# Nanobody mutants against an Hpt domain-containing protein

The target is an Hpt domain-containing protein from Aestuariicella hydrocarbonica.

Target sequence: MQSAVLEEFRRCADPYVEELSVAIAGQDRSGVRALAHKLKSSCRAIGASALGDQCEVLEQLAEDGSWDKLQALELRVQLLMAKVIEAIDAVVDA

Starting nanobody, numbered sequentially along the chain: QVQLQESGGGLVQAGGSLRLSCAASGSVTSDNLMGWYRQAPGKQREFVAISLSRSTISAGSVKGRFTISRDNAKNTVYLQMNSLEPEDTAVYYCNVVTDDSPYWGQGTQVTVSA

Structure prediction before any mutation:
Amino acid sequence: MQSAVLEEFRRCADPYVEELSVAIAGQDRSGVRALAHKLKSSCRAIGASALGDQCEVLEQLAEDGSWDKLQALELRVQLLMAKVIEAIDAVVDA
Amino acid sequence: QVQLQESGGGLVQAGGSLRLSCAASGSVTSDNLMGWYRQAPGKQREFVAISLSRSTISAGSVKGRFTISRDNAKNTVYLQMNSLEPEDTAVYYCNVVTDDSPYWGQGTQVTVSA
Repeated sequence: MQSAVLEEFRRCADPYVEELSVAIAGQDRSGVRALAHKLKSSCRAIGASALGDQCEVLEQLAEDGSWDKLQALELRVQLLMAKVIEAIDAVVDA
Repeated sequence: QVQLQESGGGLVQAGGSLRLSCAASGSVTSDNLMGWYRQAPGKQREFVAISLSRSTISAGSVKGRFTISRDNAKNTVYLQMNSLEPEDTAVYYCNVVTDDSPYWGQGTQVTVSA
């Protein structure tokens, strides 16, 4: 069960990052909010608290935050996503 | 402080290959995210690929054609670009994301002719 949830998260990670980048580049605030909300929920399923917290901040600021701040949050999400992916890969490959 | 130097861009015919390099100097470790973005004329900057020490995340449009890799000892990230198409024409930017700040390179032009 844990492995299946981790593998599903890993499978979705690349599309999430790409879709978020597209939403930010297209200045699609409702898209940013929806993606942040969905990723936050996925983070809860696997216990990725730091990434989930950043997704909550992104969700809260999506409608009213400056684009400079949203872009900085996107890069922070990417860093934390990559860390989660490394942790998943370490478990799956072990 | 981090300084970034991109290289490897140029003009290539469709179907060709290029290898981009980005060397980071200053306070960079394997725990910092390195990556590639691109911006075509008249378009917004687009995510291409990112790498943390061992993990990578790539855009679906470049999977199978582009490969990100890094040499952690040299703090250098690479983008191997194969099967290039005119749609890949853009300025390619390297970045590094640390805990405090993102850093961006000046960009290197890649032009793919039909």

All structures and outcomes here are computed predictions, and none has been checked by experiment.

## 1. S55M

S55M in CDR2 is a large predicted loss. The serine hydrogen-bonds to the backbone of target A82 and, through its own backbone, to E86. Methionine lies against A82 and I85 but makes neither bond, and binder S53 and R54 lose their backbone bonds to E86. The longer side chain probably dislodges the loop.

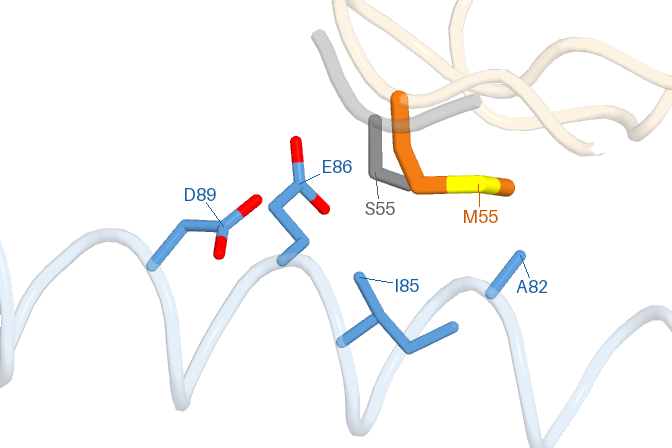
S55M near target A82, I85 and E86, with the old side chain gray, the new one orange and target residues blue. Here and below, any dashes link polar atoms that lie close in one sampled model; the discussion ignores those that don't recur across predictions.

## 2. S58W

S58W in CDR2 is predicted to be harmless, with no real gain. This position hydrogen-bonds to target D14 through its backbone, which tryptophan preserves without adding a contact. The baseline keeps serine.

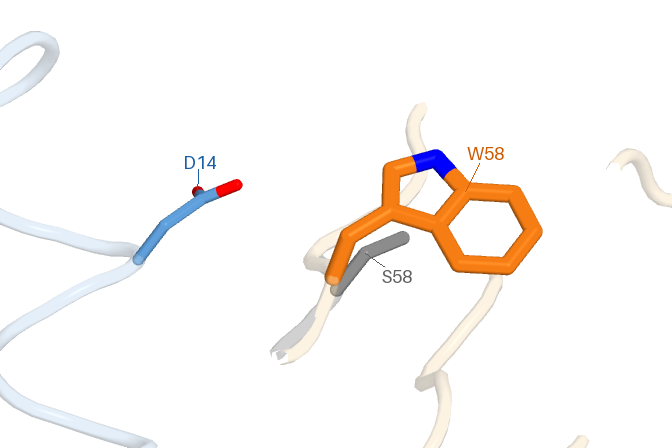
S58W beside target D14.

## 3. S55R

With S55R, the mutant badly underperforms in silico. The model cannot place it reliably, so its contacts are unknown. Arginine might seem suited to target E86, but like methionine it may be too long for the space serine occupies.

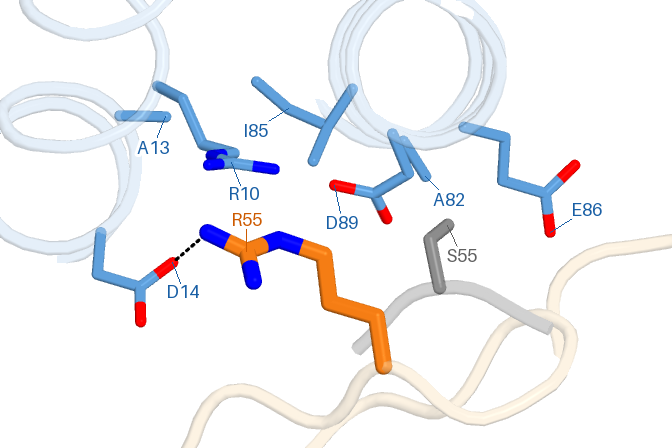
S55R near target A82, I85, E86 and D89.

## 4. I50T/S53Y/I57Y/V97F

The combination I50T/S53Y/I57Y/V97F is predicted to be very harmful, and yields no dependable complex. In the baseline, I50 touches target Q78, S53 bonds to E86, I57 meets D14, V17 and M81, and V97 covers L75 and L79. Introducing three aromatic rings could crowd the interface, but no single swap can be blamed.

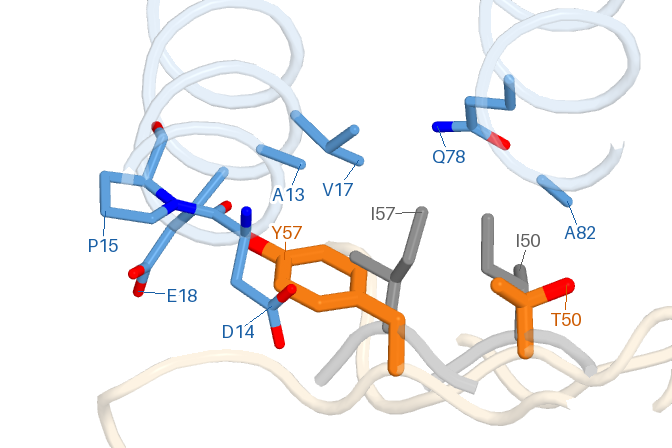
I57Y and I50T near target D14, V17 and Q78, with the mutant overlaid on the baseline pose.

## 5. S53P/S55F/S58R/T98Y

A large predicted loss follows S53P/S55F/S58R/T98Y, whose placement is uncertain. The baseline serines bond to target E86, A82 and D14, while T98 grazes L79. Proline lacks both the hydroxyl and the backbone NH of S53, and phenylalanine adds bulk at 55. Either could matter, as could the other swaps.

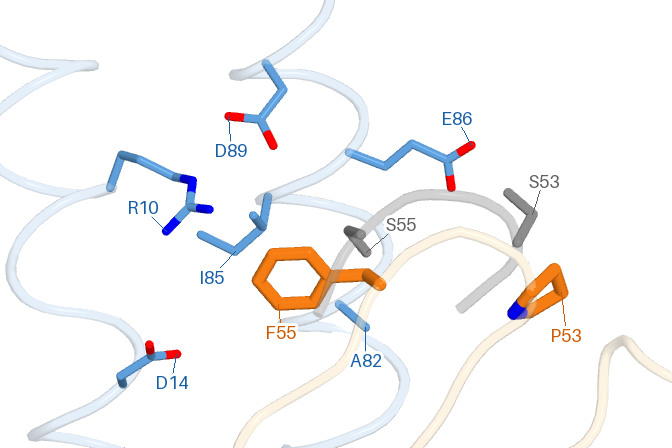
S55F and S53P near target A82, I85 and E86.

## 6. R54H/T56S/I57F/P102Y

R54H/T56S/I57F/P102Y underperforms in silico. H54 retains the backbone bond to target E86, F57 extends its contacts to A13, A82 and I85, and Y102 adds A72. However, the backbone bonds from binder 56 to target R10 and binder S58 to D14 disappear, as does the S55 bond to A82. The added surface apparently fails to compensate, though the swaps cannot be separated.

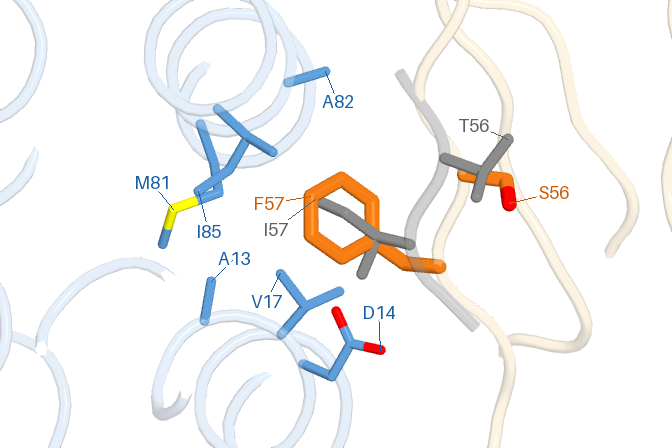
I57F and T56S near target D14, V17, M81 and I85.

## 7. I57V

Trimming CDR2 with I57V is predicted to be very harmful. Valine still touches target D14 and V17 but no longer reaches M81. Binder S53 also loses its backbone bond to E86, and S55 its bond to A82. Isoleucine's extra carbon may help seat the whole loop on this hydrophobic patch.

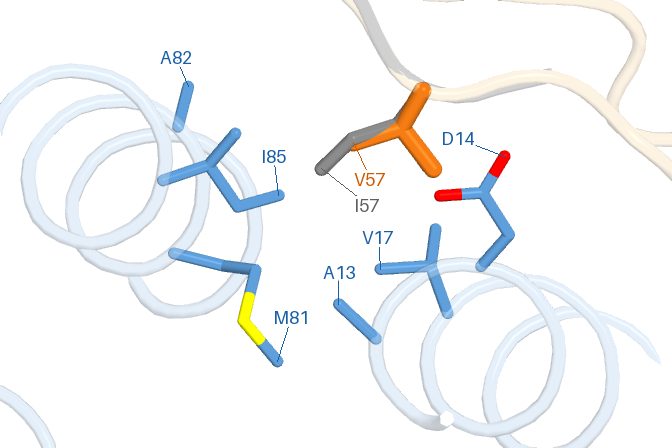
I57V near target D14, V17 and M81.

## 8. I50A

I50A in CDR2 brings a large predicted loss. Isoleucine rests against target Q78, whereas the alanine mutant has no reliable pose. A lone methyl group may be too little to support this part of the binding face.

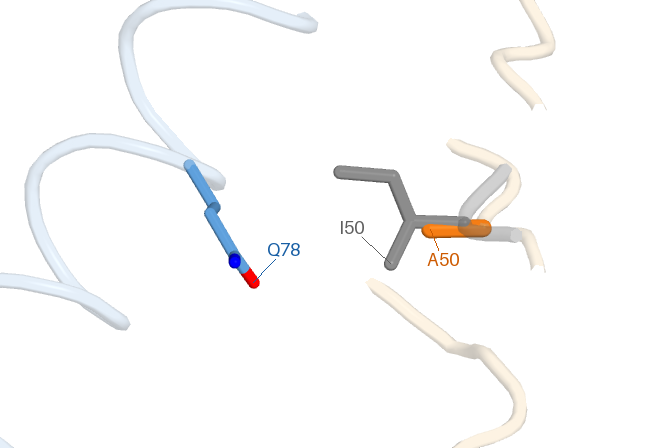
I50A near target Q78, with the mutant overlaid on the baseline pose.

## 9. P102Q

P102Q in CDR3 outperforms the starting design in silico and becomes the baseline. Proline touches only target L75, while glutamine also reaches A72. Binder D99 gains a salt bridge to K83, although S53 loses its backbone bond to E86. Longer reach and a less constrained backbone may let CDR3 settle better.

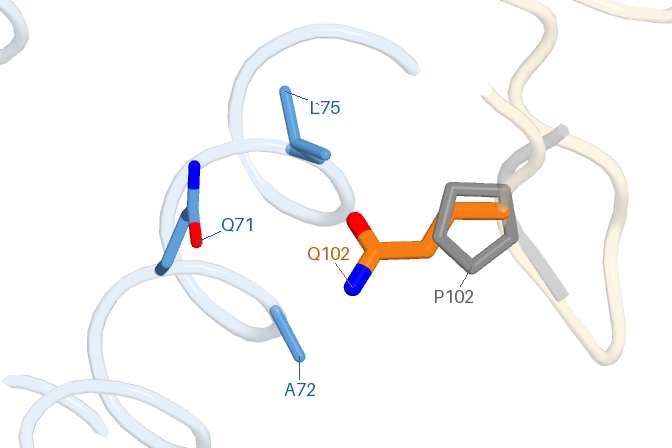
P102Q near target Q71, A72 and L75.

## 10. S53T/R54G/S55A/S58E

For S53T/R54G/S55A/S58E, the predicted loss is large, and no trustworthy pose emerges. All four original residues hydrogen-bond to the target, at E86, A82 or D14. Alanine removes the hydroxyl at 55, glycine may loosen the loop, and glutamate brings negative charge near target D14. Their individual effects remain unresolved.

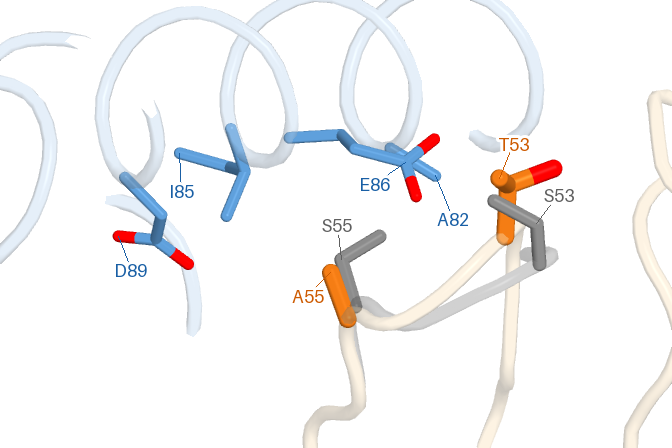
S55A and S53T near target A82, I85 and E86, with the mutant overlaid on the baseline pose.

## 11. T98W

T98W in CDR3 is predicted to be harmful. Threonine brushes target R76 and L79, while tryptophan finds no stable contact. Its neighbours suffer too: binder V97 loses L79, and D99 loses its backbone bond to R76 and its salt bridge to K83. The large ring probably disturbs the loop's shape.

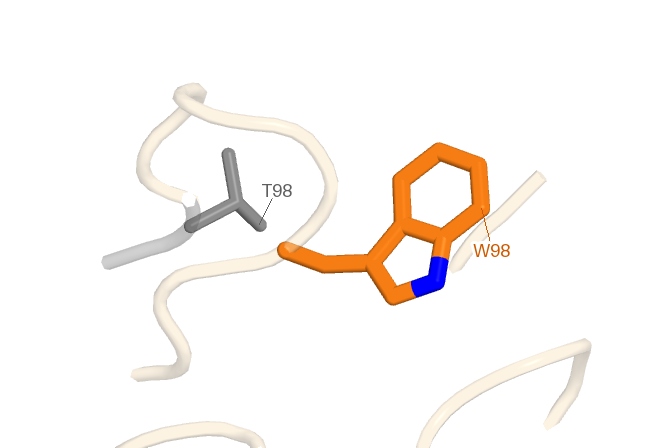
T98W, with no target residue close enough to draw.

## 12. V28I/L52R/S55T/T98S

V28I/L52R/S55T/T98S gives a predicted gain, and all four swaps enter the baseline. R52 keeps leucine's contacts with target A82 and K83 and adds a salt bridge to E86, despite the like charge of K83 nearby. T55 touches I85 and bonds to the E86 backbone, in place of serine's bond to A82. I28 stays off the interface, and S98 only skims L79. The salt bridge is a plausible contributor, but no swap is tested alone.

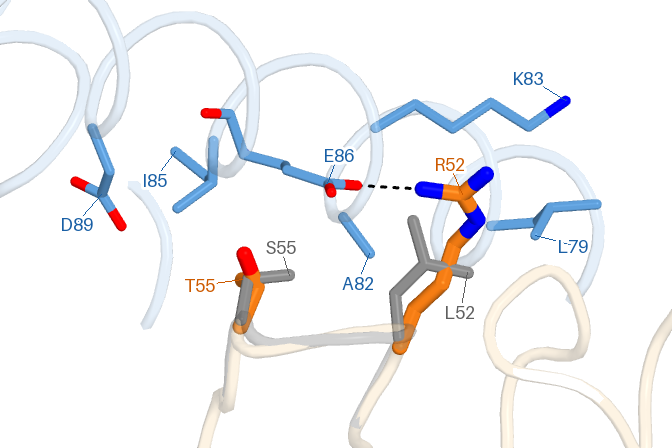
L52R and S55T near target A82, K83, I85 and E86.

## 13. I50V

I50V is predicted to be helpful and joins the baseline. Valine touches target Q78 more lightly than isoleucine, yet binder I57 gains contacts with M81 and A82, and D31 in CDR1 forms a salt bridge to K83. Slightly less bulk may let the surfaces close together. The alanine result suggests that some branched bulk is still needed.

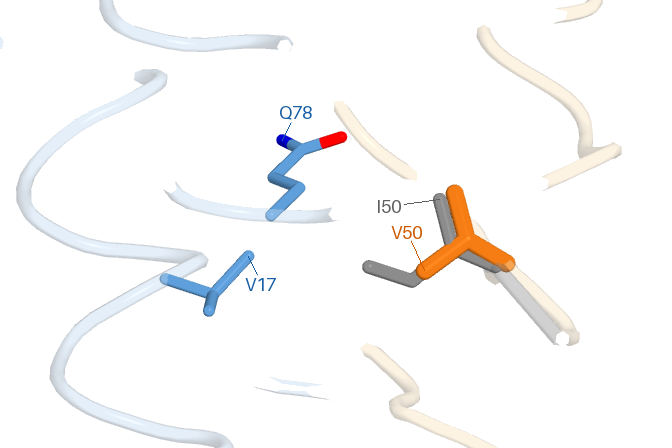
I50V near target V17 and Q78.

## 14. V97A

The CDR3 swap V97A is a predicted loss. Valine covers target L75 and L79, while alanine only grazes L75. Binder N95 picks up contact with L75, but the salt bridge from D31 to K83 goes. The two leucines appear to need a larger hydrophobic partner than alanine.

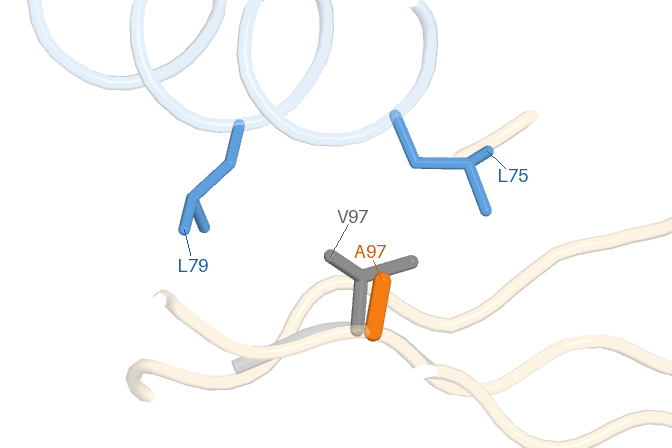
V97A near target L75 and L79.

## 15. D99I

D99I in CDR3 is neutral in silico, so aspartate stays. Isoleucine keeps the backbone bond to target R76 and trades the K83 salt bridge for contacts with R76, L79 and L80. Elsewhere, binder D31 loses K83, V97 loses L79, and Q102 loses its bond to the A72 backbone. The new packing seems to roughly offset these losses.

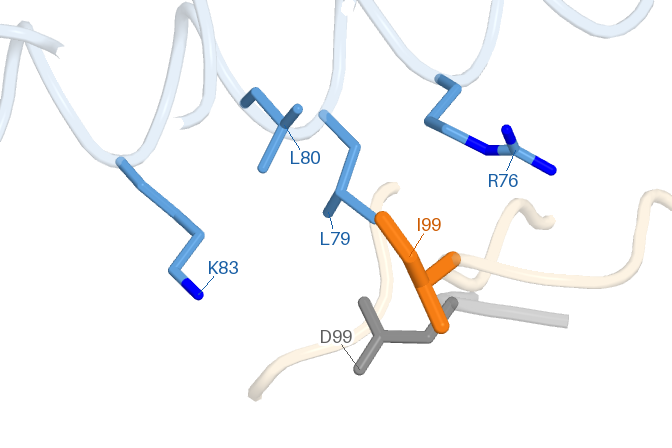
D99I near target R76, L79, L80 and K83.

## 16. N32I/R52W/I57Y/Q102Y

N32I/R52W/I57Y/Q102Y falls far below the baseline in silico, and the nanobody shifts on the target. I32 loses asparagine's faint contact with target L79, and W52 cannot form the E86 salt bridge. Y57 leaves D14, V17, M81 and I85, touching Q78 and A82, while Y102 slides toward D68 and K69. Binder Y37 also loses its bond to Q78. The rings may jointly force the shift, but none is isolated.

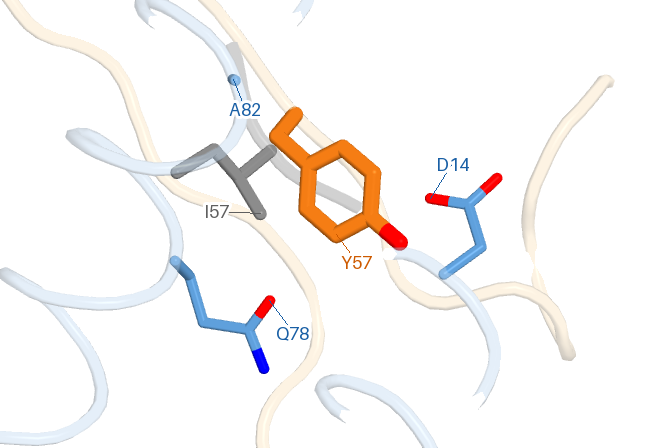
I57Y near target D14, Q78 and A82, with the baseline binder overlaid on the new pose.

## What the predictions favor

The best design is mutant 13, carrying V28I/I50V/L52R/S55T/T98S/P102Q. It far outperforms the start in silico, with a confidently modelled interface.

Final sequence: QVQLQESGGGLVQAGGSLRLSCAASGSITSDNLMGWYRQAPGKQREFVAVSRSRTTISAGSVKGRFTISRDNAKNTVYLQMNSLEPEDTAVYYCNVVSDDSQYWGQGTQVTVSA

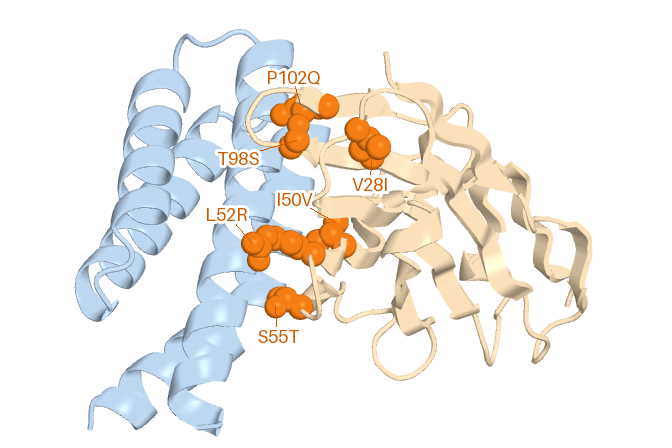
The final complex, with the target pale blue, the binder pale orange and side chains that differ from the start as orange spheres.

On this helical surface, the predictions favor closely fitted aliphatic side chains: binder I57 against target V17, M81 and I85, V97 over L75 and L79, and V50 beside Q78. Binder L33, Y37 and F47, never varied, complete the modelled core, with Y37 hydrogen-bonding to Q78.

Polar contacts surround that core. The favored design places binder R52 and S53 at target E86, D31 and D99 at K83, K63 at D14, and Q102 at A72 and L75. Position 55 appears to suit a small hydroxyl-bearing residue, serine or threonine. Position 58 tolerates tryptophan, and 99 tolerates isoleucine, each keeping its backbone bond.

The predictions argue against long side chains at 55, tryptophan at 98, valine at 57, and alanine at 50 or 97. Every mutant introducing several aromatic residues at once also underperforms, so added bulk is best tried one position at a time.